Reading a minibinder's interface with Mediator subunit 21

A tyrosine, with its broad ring and polar tip, stands out in this largely helical site on Mediator of RNA polymerase II transcription subunit 21 from Zymoseptoria tritici.

The target sequence is MDITDAPRTPPEADEREQYSQCVALIGERMFDDAVLLLRNLVAELEGRDRNAIPSKEFMLQEIGALRLLVHGLEGLGRDEEARRKEEEVEMKQLQLELMG

The starting binder, a 70-residue helical design, is SVRRKKRELERLLRELRAEIEGKSPEAARDLRFLADAIEAGLSMVDIPEALLDFLIEKAIEARDRWRARQ

Computed backbone of the complex, before any changes:
């Protein structure tokens, strides 16, 4: 057993910690580390979305994470990938509007 | 309190958005990032107080740095 086997935090709490890390990393221009963490965060949020009916609050969390990922990708000069993620944001914003 | 800090962060968000208004996207890139991050954080259910403190600190720093460059 290594030190990383400590009891897991609740998923929402862990996501909040990852969010804070991503913000700090982008602010310090460590875009490659930030993009890595943001991809994991987005994947976790999307996995949760597949298993439940999304709430507006959850959709806003997904949109927020994707917008930060766009910033990180732009910081790396990966403009085509950033544009594709912006398209995902636009699609989720339309879905949010249809939810009322 | 969390409620007071959320209101303060909302005020800071409005200030940052106002500073961004009319600026080129490239010139205001760092401020746009922070505004987007603050908006995303405020949308969290039960946002941790530590995250509020962090975002408030970063917003004040960014606002002050930006205004000094005007």
């Amino acid at each position: 057993m290594d030190i990383t086997d400590a009891p897991r935090t609740p998923p929402e709490a862990d996501e909040r910690e990852q969010y804070s890390q991503c913000v700090a990393l982008i602010g310090e221009r460590m875009f490659d580390d930030a993009v890595l963490l943001l991809r994991n965060l987005v994947a976790e949020l999307e996995g949760r979305d597949r298993n439940a009916i999304p709430s507006k609050e959850f959709m806003l969390q997904e949109i927020g994470a994707l917008r930060l990922l766009v910033h990180g990708l732009e910081g790396l000069g990966r403009d085509e990938e950033a544009r594709r993620k912006e398209e995902e944001v636009e699609m989720k914003q339309l879905q949010l509007e249809l939810m009322g | 309190s969390v409620r007071r800090k959320k209101r303060e962060l909302e005020r800071l968000l409005r200030e940052l958005r106002a500073e961004i208004e009319g600026k080129s996207p490239e010139a205001a890139r760092d401020l746009r990032f922070l505004a987007d991050a603050i908006e995303a954080g405020l949308s969290m259910v039960d946002i941790p107080e530590a995250l509020l403190d962090f975002l408030i600190e970063k917003a004040i720093e960014a606002r002050d740095r930006w205004r000094a460059r005007q």

All structures and binding effects here are computed, and only experiments could confirm them. Substitutions are always in the binder, and each mutant is built from and compared with the reference, the best design so far.

1. What p.Ser43Ile + p.Leu55Phe does to predicted binding is leave it about level. In the reference, Ser43 on binder helix 2 rests against target Leu60, while Leu55 on helix 3 grazes target Val23. Both replacements are larger and hydrophobic, but the mutant cannot be placed reliably, so their contacts are unknown.

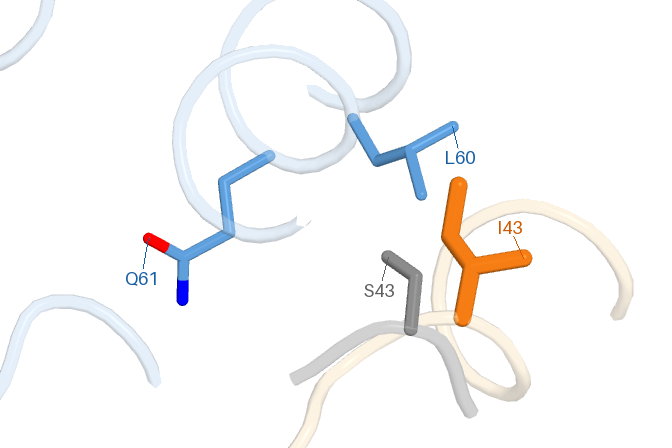
Close-up of p.Ser43Ile with target Leu60 and Gln61, showing the old side chain in gray, the new in orange and target residues in blue. In every panel, a dashed line is a polar contact in that particular model; some don't hold up in repeat predictions, and the text doesn't count them.

2. The binder bearing p.Phe33Leu + p.Val45Ala is predicted to stick less well than the reference. Phe33, on helix 2, lies against target Val23, Ile26, Leu68 and His71, and loop residue Val45 meets target Glu57. Shrinking both plausibly sacrifices packing, although no dependable pose emerges to show it.

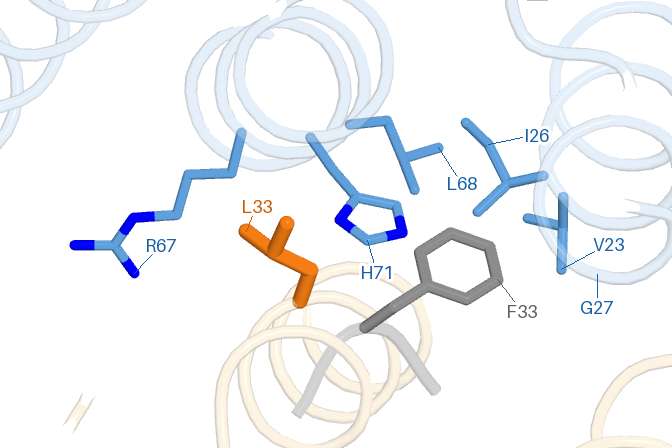
p.Phe33Leu with target Val23, Ile26, Leu68 and His71 among its neighbours.

3. For p.Leu34Met + p.Ala40Tyr, predicted binding is far higher. On helix 2, Ala40 touches target Tyr19 and Gly64; the tyrosine keeps both and adds target Leu41, Gln61, Ala65 and Leu68. Its ring probably fills space that alanine leaves empty. Position 34 makes no lasting contact either way, though an indirect contribution remains possible. Binder Arg32 also gains a salt bridge to target Glu74, while Gly41 loses a backbone hydrogen bond to target Tyr19. This mutant becomes the reference.

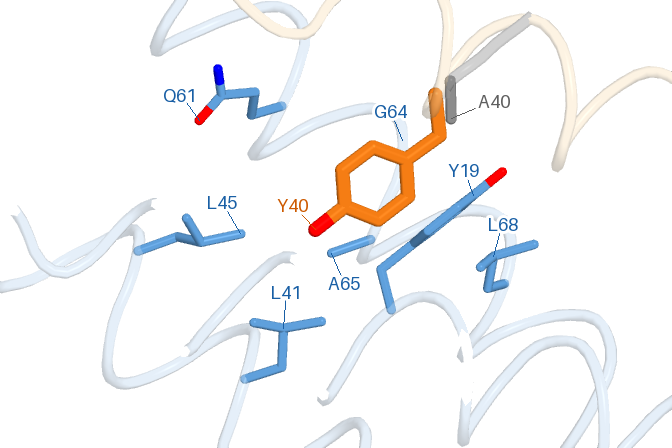
p.Ala40Tyr with target residues including Tyr19, Leu41, Gly64 and Leu68.

4. Set p.Tyr40Asn + p.Pro48Lys against the reference, and the mutant is predicted to bind more weakly. Asn40 hydrogen-bonds to target Arg67 and the Gly64 backbone but gives up most of the ring's packing. On helix 3, Lys48 loses proline's contact with target Arg16. The new polar bonds apparently cannot repay these losses.

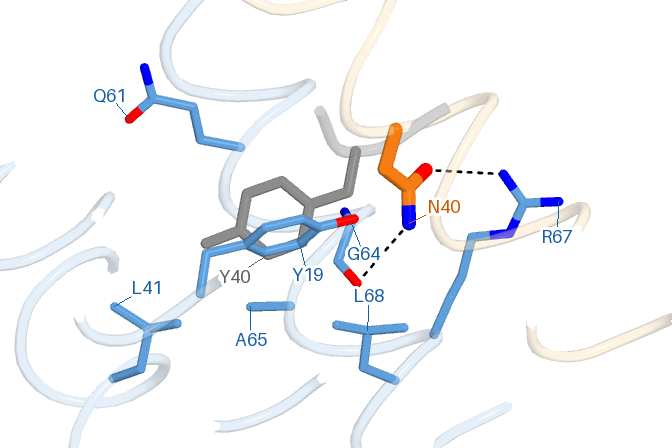
p.Tyr40Asn with target residues including Tyr19, Gly64 and Arg67.

5. With p.Arg4Glu + p.Tyr40Phe, the computed call is probably weakened binding. Phe40 meets the same target residues as tyrosine, and position 4, on helix 1, stays off the interface. Binder Arg32 loses target His71, and Val45 loses a backbone hydrogen bond to target Arg16. The contacts do not reveal whether the missing hydroxyl or the reversed charge matters.

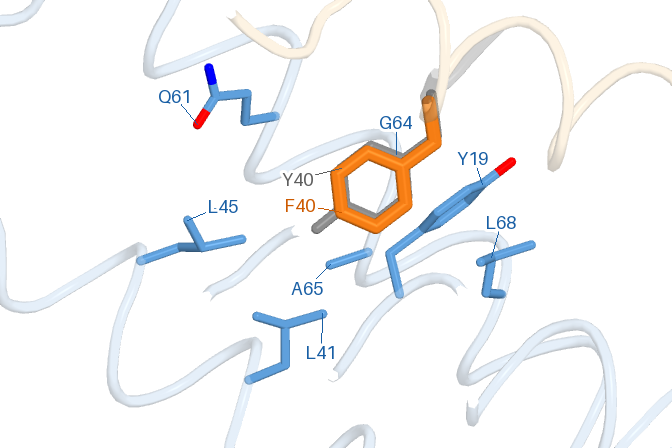
p.Tyr40Phe with target residues including Tyr19, Gly64 and Leu68.

6. What p.Arg29Tyr + p.Arg32Lys does to modelled binding is leave it much as it is. On helix 2, Arg29 only brushes target His71, whereas Tyr29 lies against target Phe31 and His71 and hydrogen-bonds to the latter's backbone. Lys32, however, loses arginine's salt bridge to target Glu74 and most of its contact with His71. Gain and loss may cancel.

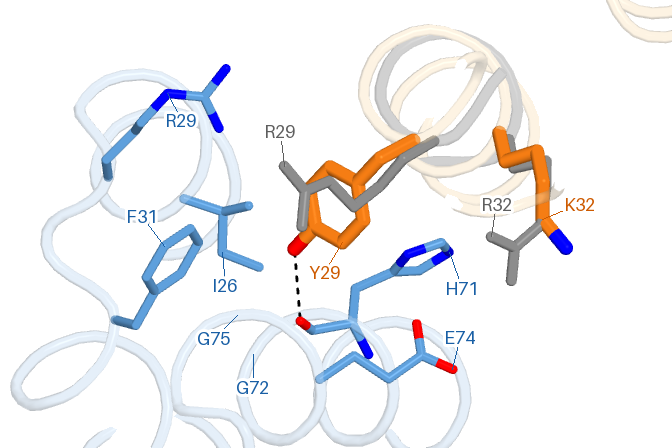
p.Arg29Tyr + p.Arg32Lys with target residues including Phe31, His71 and Glu74.

7. The binder bearing p.Ile38Met + p.Leu51Phe is expected to hold the target less well than the reference. Met38, on helix 2, skims target Tyr19 as isoleucine does, and now Val23 too. Phe51, on helix 3, simply keeps leucine's contact with target Tyr19. Meanwhile binder Phe33 trades target Val23 and His71 for Phe31, suggesting that the substitutions disturb how helix 2 sits.

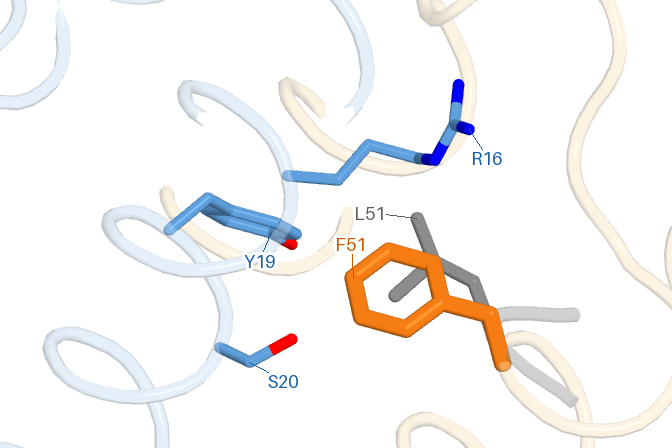
p.Leu51Phe with target Arg16, Tyr19 and Ser20.

8. For p.Ala37Leu + p.Tyr40Phe, predicted binding is far lower, and no reliable pose is found. In the reference, Ala37 on helix 2 is close enough to make a backbone hydrogen bond to target Tyr19. Since Phe40 retains its packing in mutant 5, crowding by Leu37 is the likelier cause, though it is never tested alone.

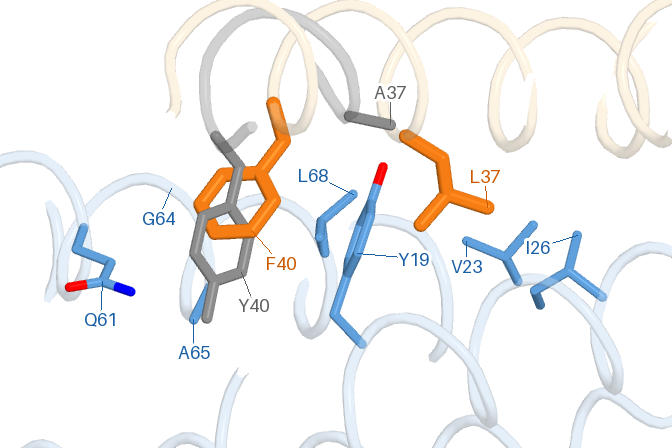
p.Ala37Leu + p.Tyr40Phe with target residues including Tyr19, Val23 and Gly64.

9. Compared with the reference, p.Tyr40Asn + p.Ser43Leu gives weaker predicted binding. Leu43 meets target Leu60 just as serine does. Asn40 again exchanges broad packing for hydrogen bonds to target Gly64 and Arg67. The same result alongside two different second substitutions points toward loss of the ring.

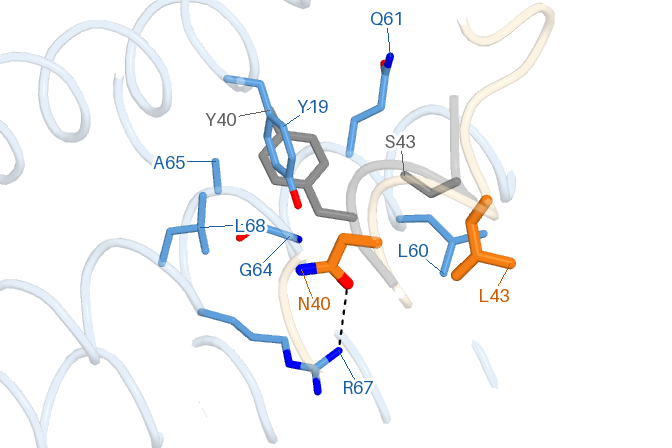
p.Tyr40Asn + p.Ser43Leu with target residues including Leu60, Gly64 and Arg67.

10. With p.Ala62Leu + p.Trp66Phe, the computed call is improved binding. Neither helix 3 position has a persistent target contact before or after. Elsewhere, binder Phe33 gains target Gly27, Ala37 gains target Val23, and Phe54 regains target Ala24. Repacking within the binder may present these residues better, but the effect is indirect. Both substitutions join the reference.

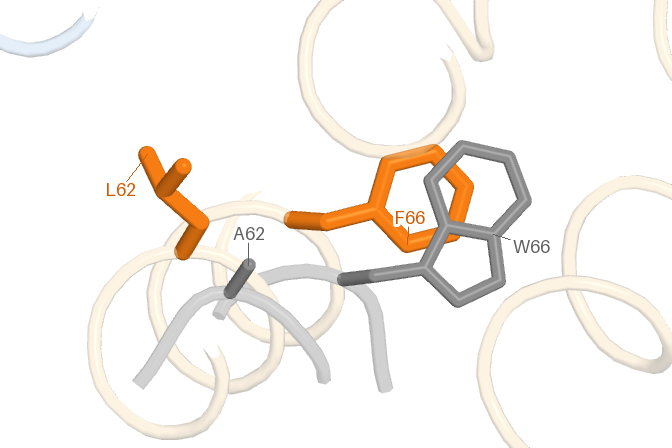
p.Ala62Leu + p.Trp66Phe, with no target residue near enough to draw.

11. What p.Ser43Pro + p.Ile47Asp does to predicted binding is strengthen it. Pro43 gives up serine's contact with target Leu60, and loop residue Asp47 drops isoleucine's faint touch on target Arg16. The pose shifts: binder Asp36 gains a salt bridge to target Arg67, Ala37 loses its contacts, and Tyr40 now lies against target Leu60, Ile63, Gly64 and Arg67. Proline near the end of helix 2 may reshape the adjoining loop, though the two effects cannot be separated. This becomes the reference.

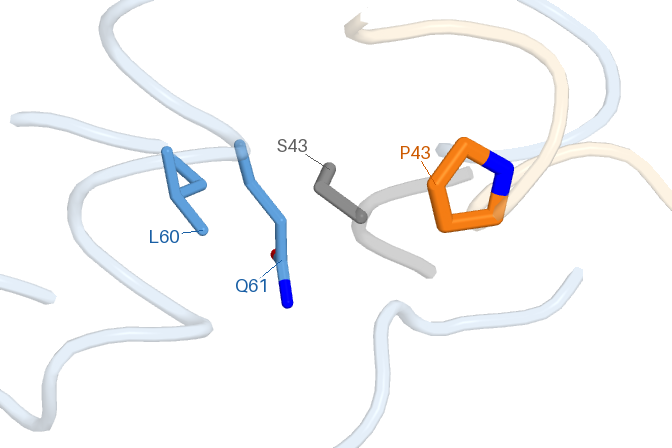
p.Ser43Pro with target Leu60 and Gln61.

12. The binder bearing p.Arg29Met + p.Arg32Ile is predicted to stick about as well as the reference. Met29 keeps arginine's packing against target Glu74, and Ile32 keeps that against target His71. Removing Arg32 also ends a close approach of like charges with target Arg67, without evident benefit. Neither position seems to need its charge.

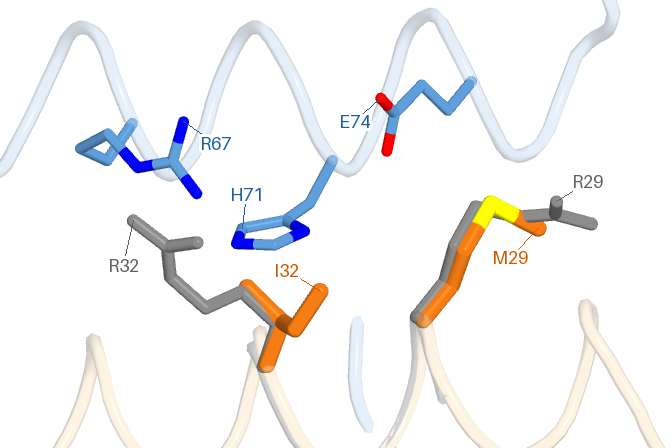
p.Arg29Met + p.Arg32Ile with target Arg67, His71 and Glu74.

13. For p.Phe33Ile + p.Gly41Ala, modelled binding is far lower, with no trustworthy pose. Branched isoleucine probably cannot match the flat ring's reach across target Val23, Ile26, Gly27, Leu68 and His71. Gly41, on helix 2, makes a backbone hydrogen bond to target Tyr19 in the reference, so even an added methyl might crowd that spot. Either or both could be responsible.

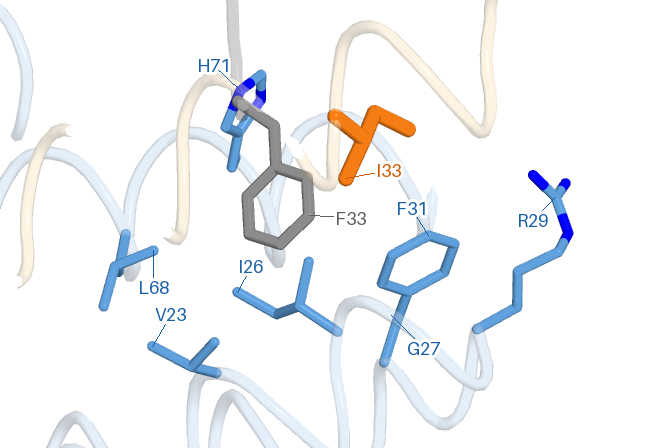
p.Phe33Ile with target residues including Val23, Ile26, Leu68 and His71.

14. Side by side, p.Asp30Glu + p.Lys58Arg and the reference are predicted to bind about equally. On helix 2, Glu30 preserves the salt bridge to target Arg29. On helix 3, Arg58 preserves both the bridge to target Glu28 and the packing against target Gly27. These pairings seem to tolerate longer side chains of the same charge.

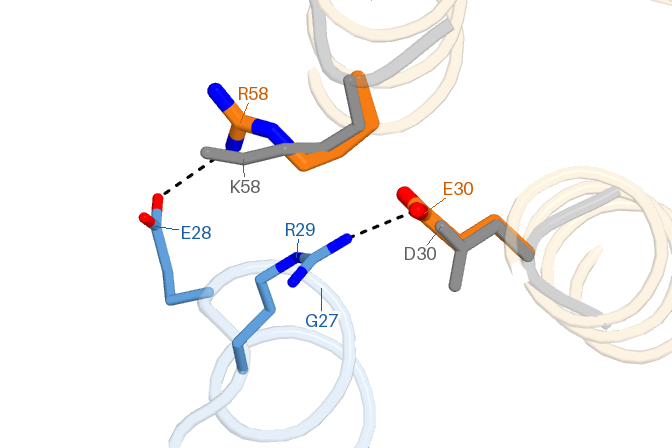
p.Asp30Glu + p.Lys58Arg with target Gly27, Glu28 and Arg29.

15. With p.Phe33Tyr + p.Asp36Asn, the computed call is weakened binding. Tyr33 keeps the ring's contacts and adds hydrogen bonds to the backbone of target Val23 and Gly27. Asn36, on helix 2, still hydrogen-bonds to target His71 but cannot form aspartate's salt bridge to target Arg67. Binder Gly41 also loses its bond to target Tyr19. The lost charge, or the cost of burying a hydroxyl, may outweigh the new bonds.

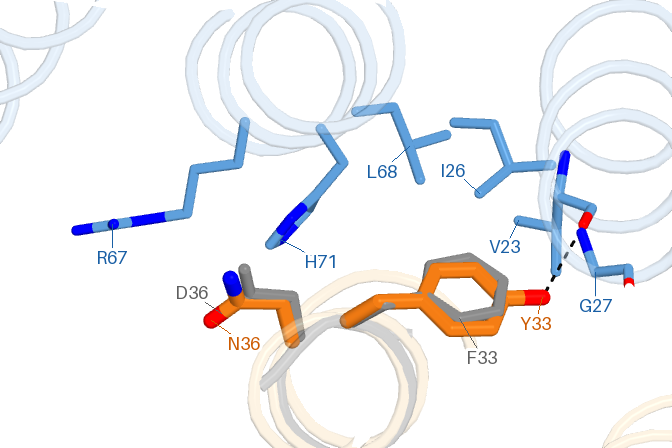
p.Phe33Tyr + p.Asp36Asn with target residues including Val23, Gly27, Arg67 and His71.

16. What p.Glu21Trp + p.Asp46Pro does to predicted binding is leave it roughly unchanged. Loop position 21 stays clear of the target. In the other loop, Pro46 forfeits aspartate's salt bridge to target Arg16 but packs against that residue and target Glu17. Binder Met44 gains a backbone hydrogen bond to target Arg16 as Gly41 loses its own to target Tyr19, so the exchanges may balance.

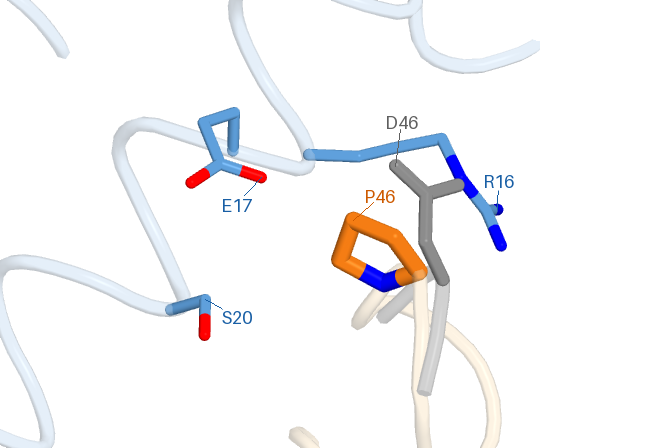
p.Asp46Pro with target Arg16, Glu17 and Ser20.

17. The binder bearing p.Tyr40Ile + p.Leu51Tyr is predicted to stick far less well than the reference. Ile40 keeps target Gly64 and Arg67 but no longer reaches target Leu60 or Ile63. Tyr51 presses on target Val23, which leucine only grazes, and binder Gly41 loses its bond to target Tyr19. Losing the ring at 40 fits the earlier mutants, though bulk at 51 may also cost something.

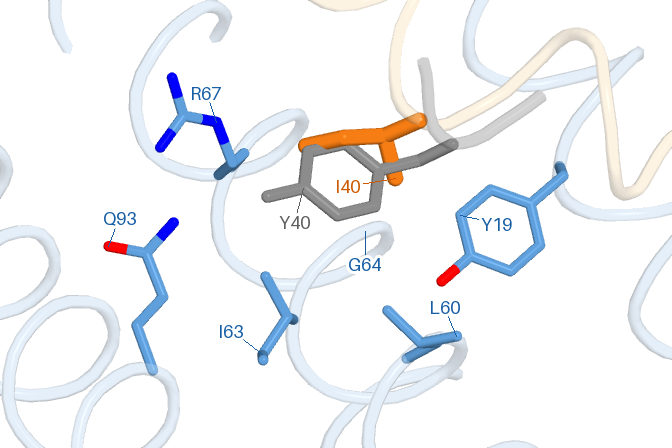
p.Tyr40Ile with target residues including Leu60, Ile63, Gly64 and Arg67.

The best design overall is mutant 11, predicted to bind far better than the start and modelled with a confident interface. It carries p.Leu34Met + p.Ala40Tyr + p.Ser43Pro + p.Ile47Asp + p.Ala62Leu + p.Trp66Phe.

Its sequence is SVRRKKRELERLLRELRAEIEGKSPEAARDLRFMADAIEYGLPMVDDPEALLDFLIEKAIELRDRFRARQ

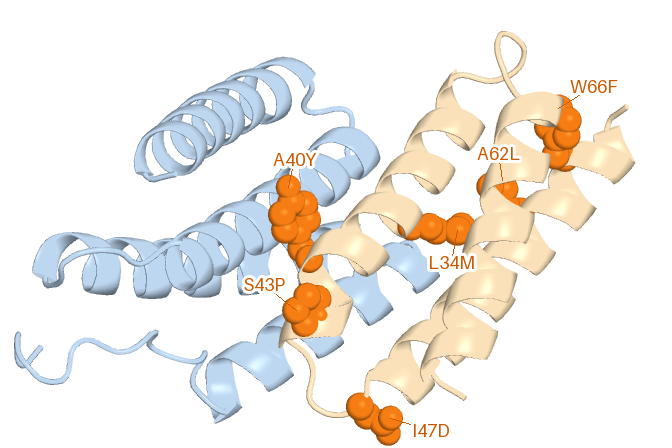
The whole final complex, with the target in pale blue, the binder in pale orange and side chains that differ from the start as orange spheres.

For this target, the predictions favor two aromatic anchors on binder helix 2: phenylalanine at 33, across the patch around target Val23, Ile26 and Leu68, and tyrosine at 40, over target Gly64. They favor small residues at binder 37 and 41 and aspartate at 36, facing target Arg67 and His71. Binder Met44 and Val45 add hydrophobic contact with target Tyr19, and Phe54 with target Val23. An acid at binder 30 and a base at 58 complement target Arg29 and Glu28, while binder 29, 32 and 46 appear more permissive. Leu62 with Phe66, and Pro43 with Asp47, seem to help indirectly.

The predictions argue against aliphatic replacements for either anchor, trading their packing or adding polarity just to gain hydrogen bonds, and putting aromatic bulk at binder 51. Because every substitution comes paired with another, each single-position preference remains an inference.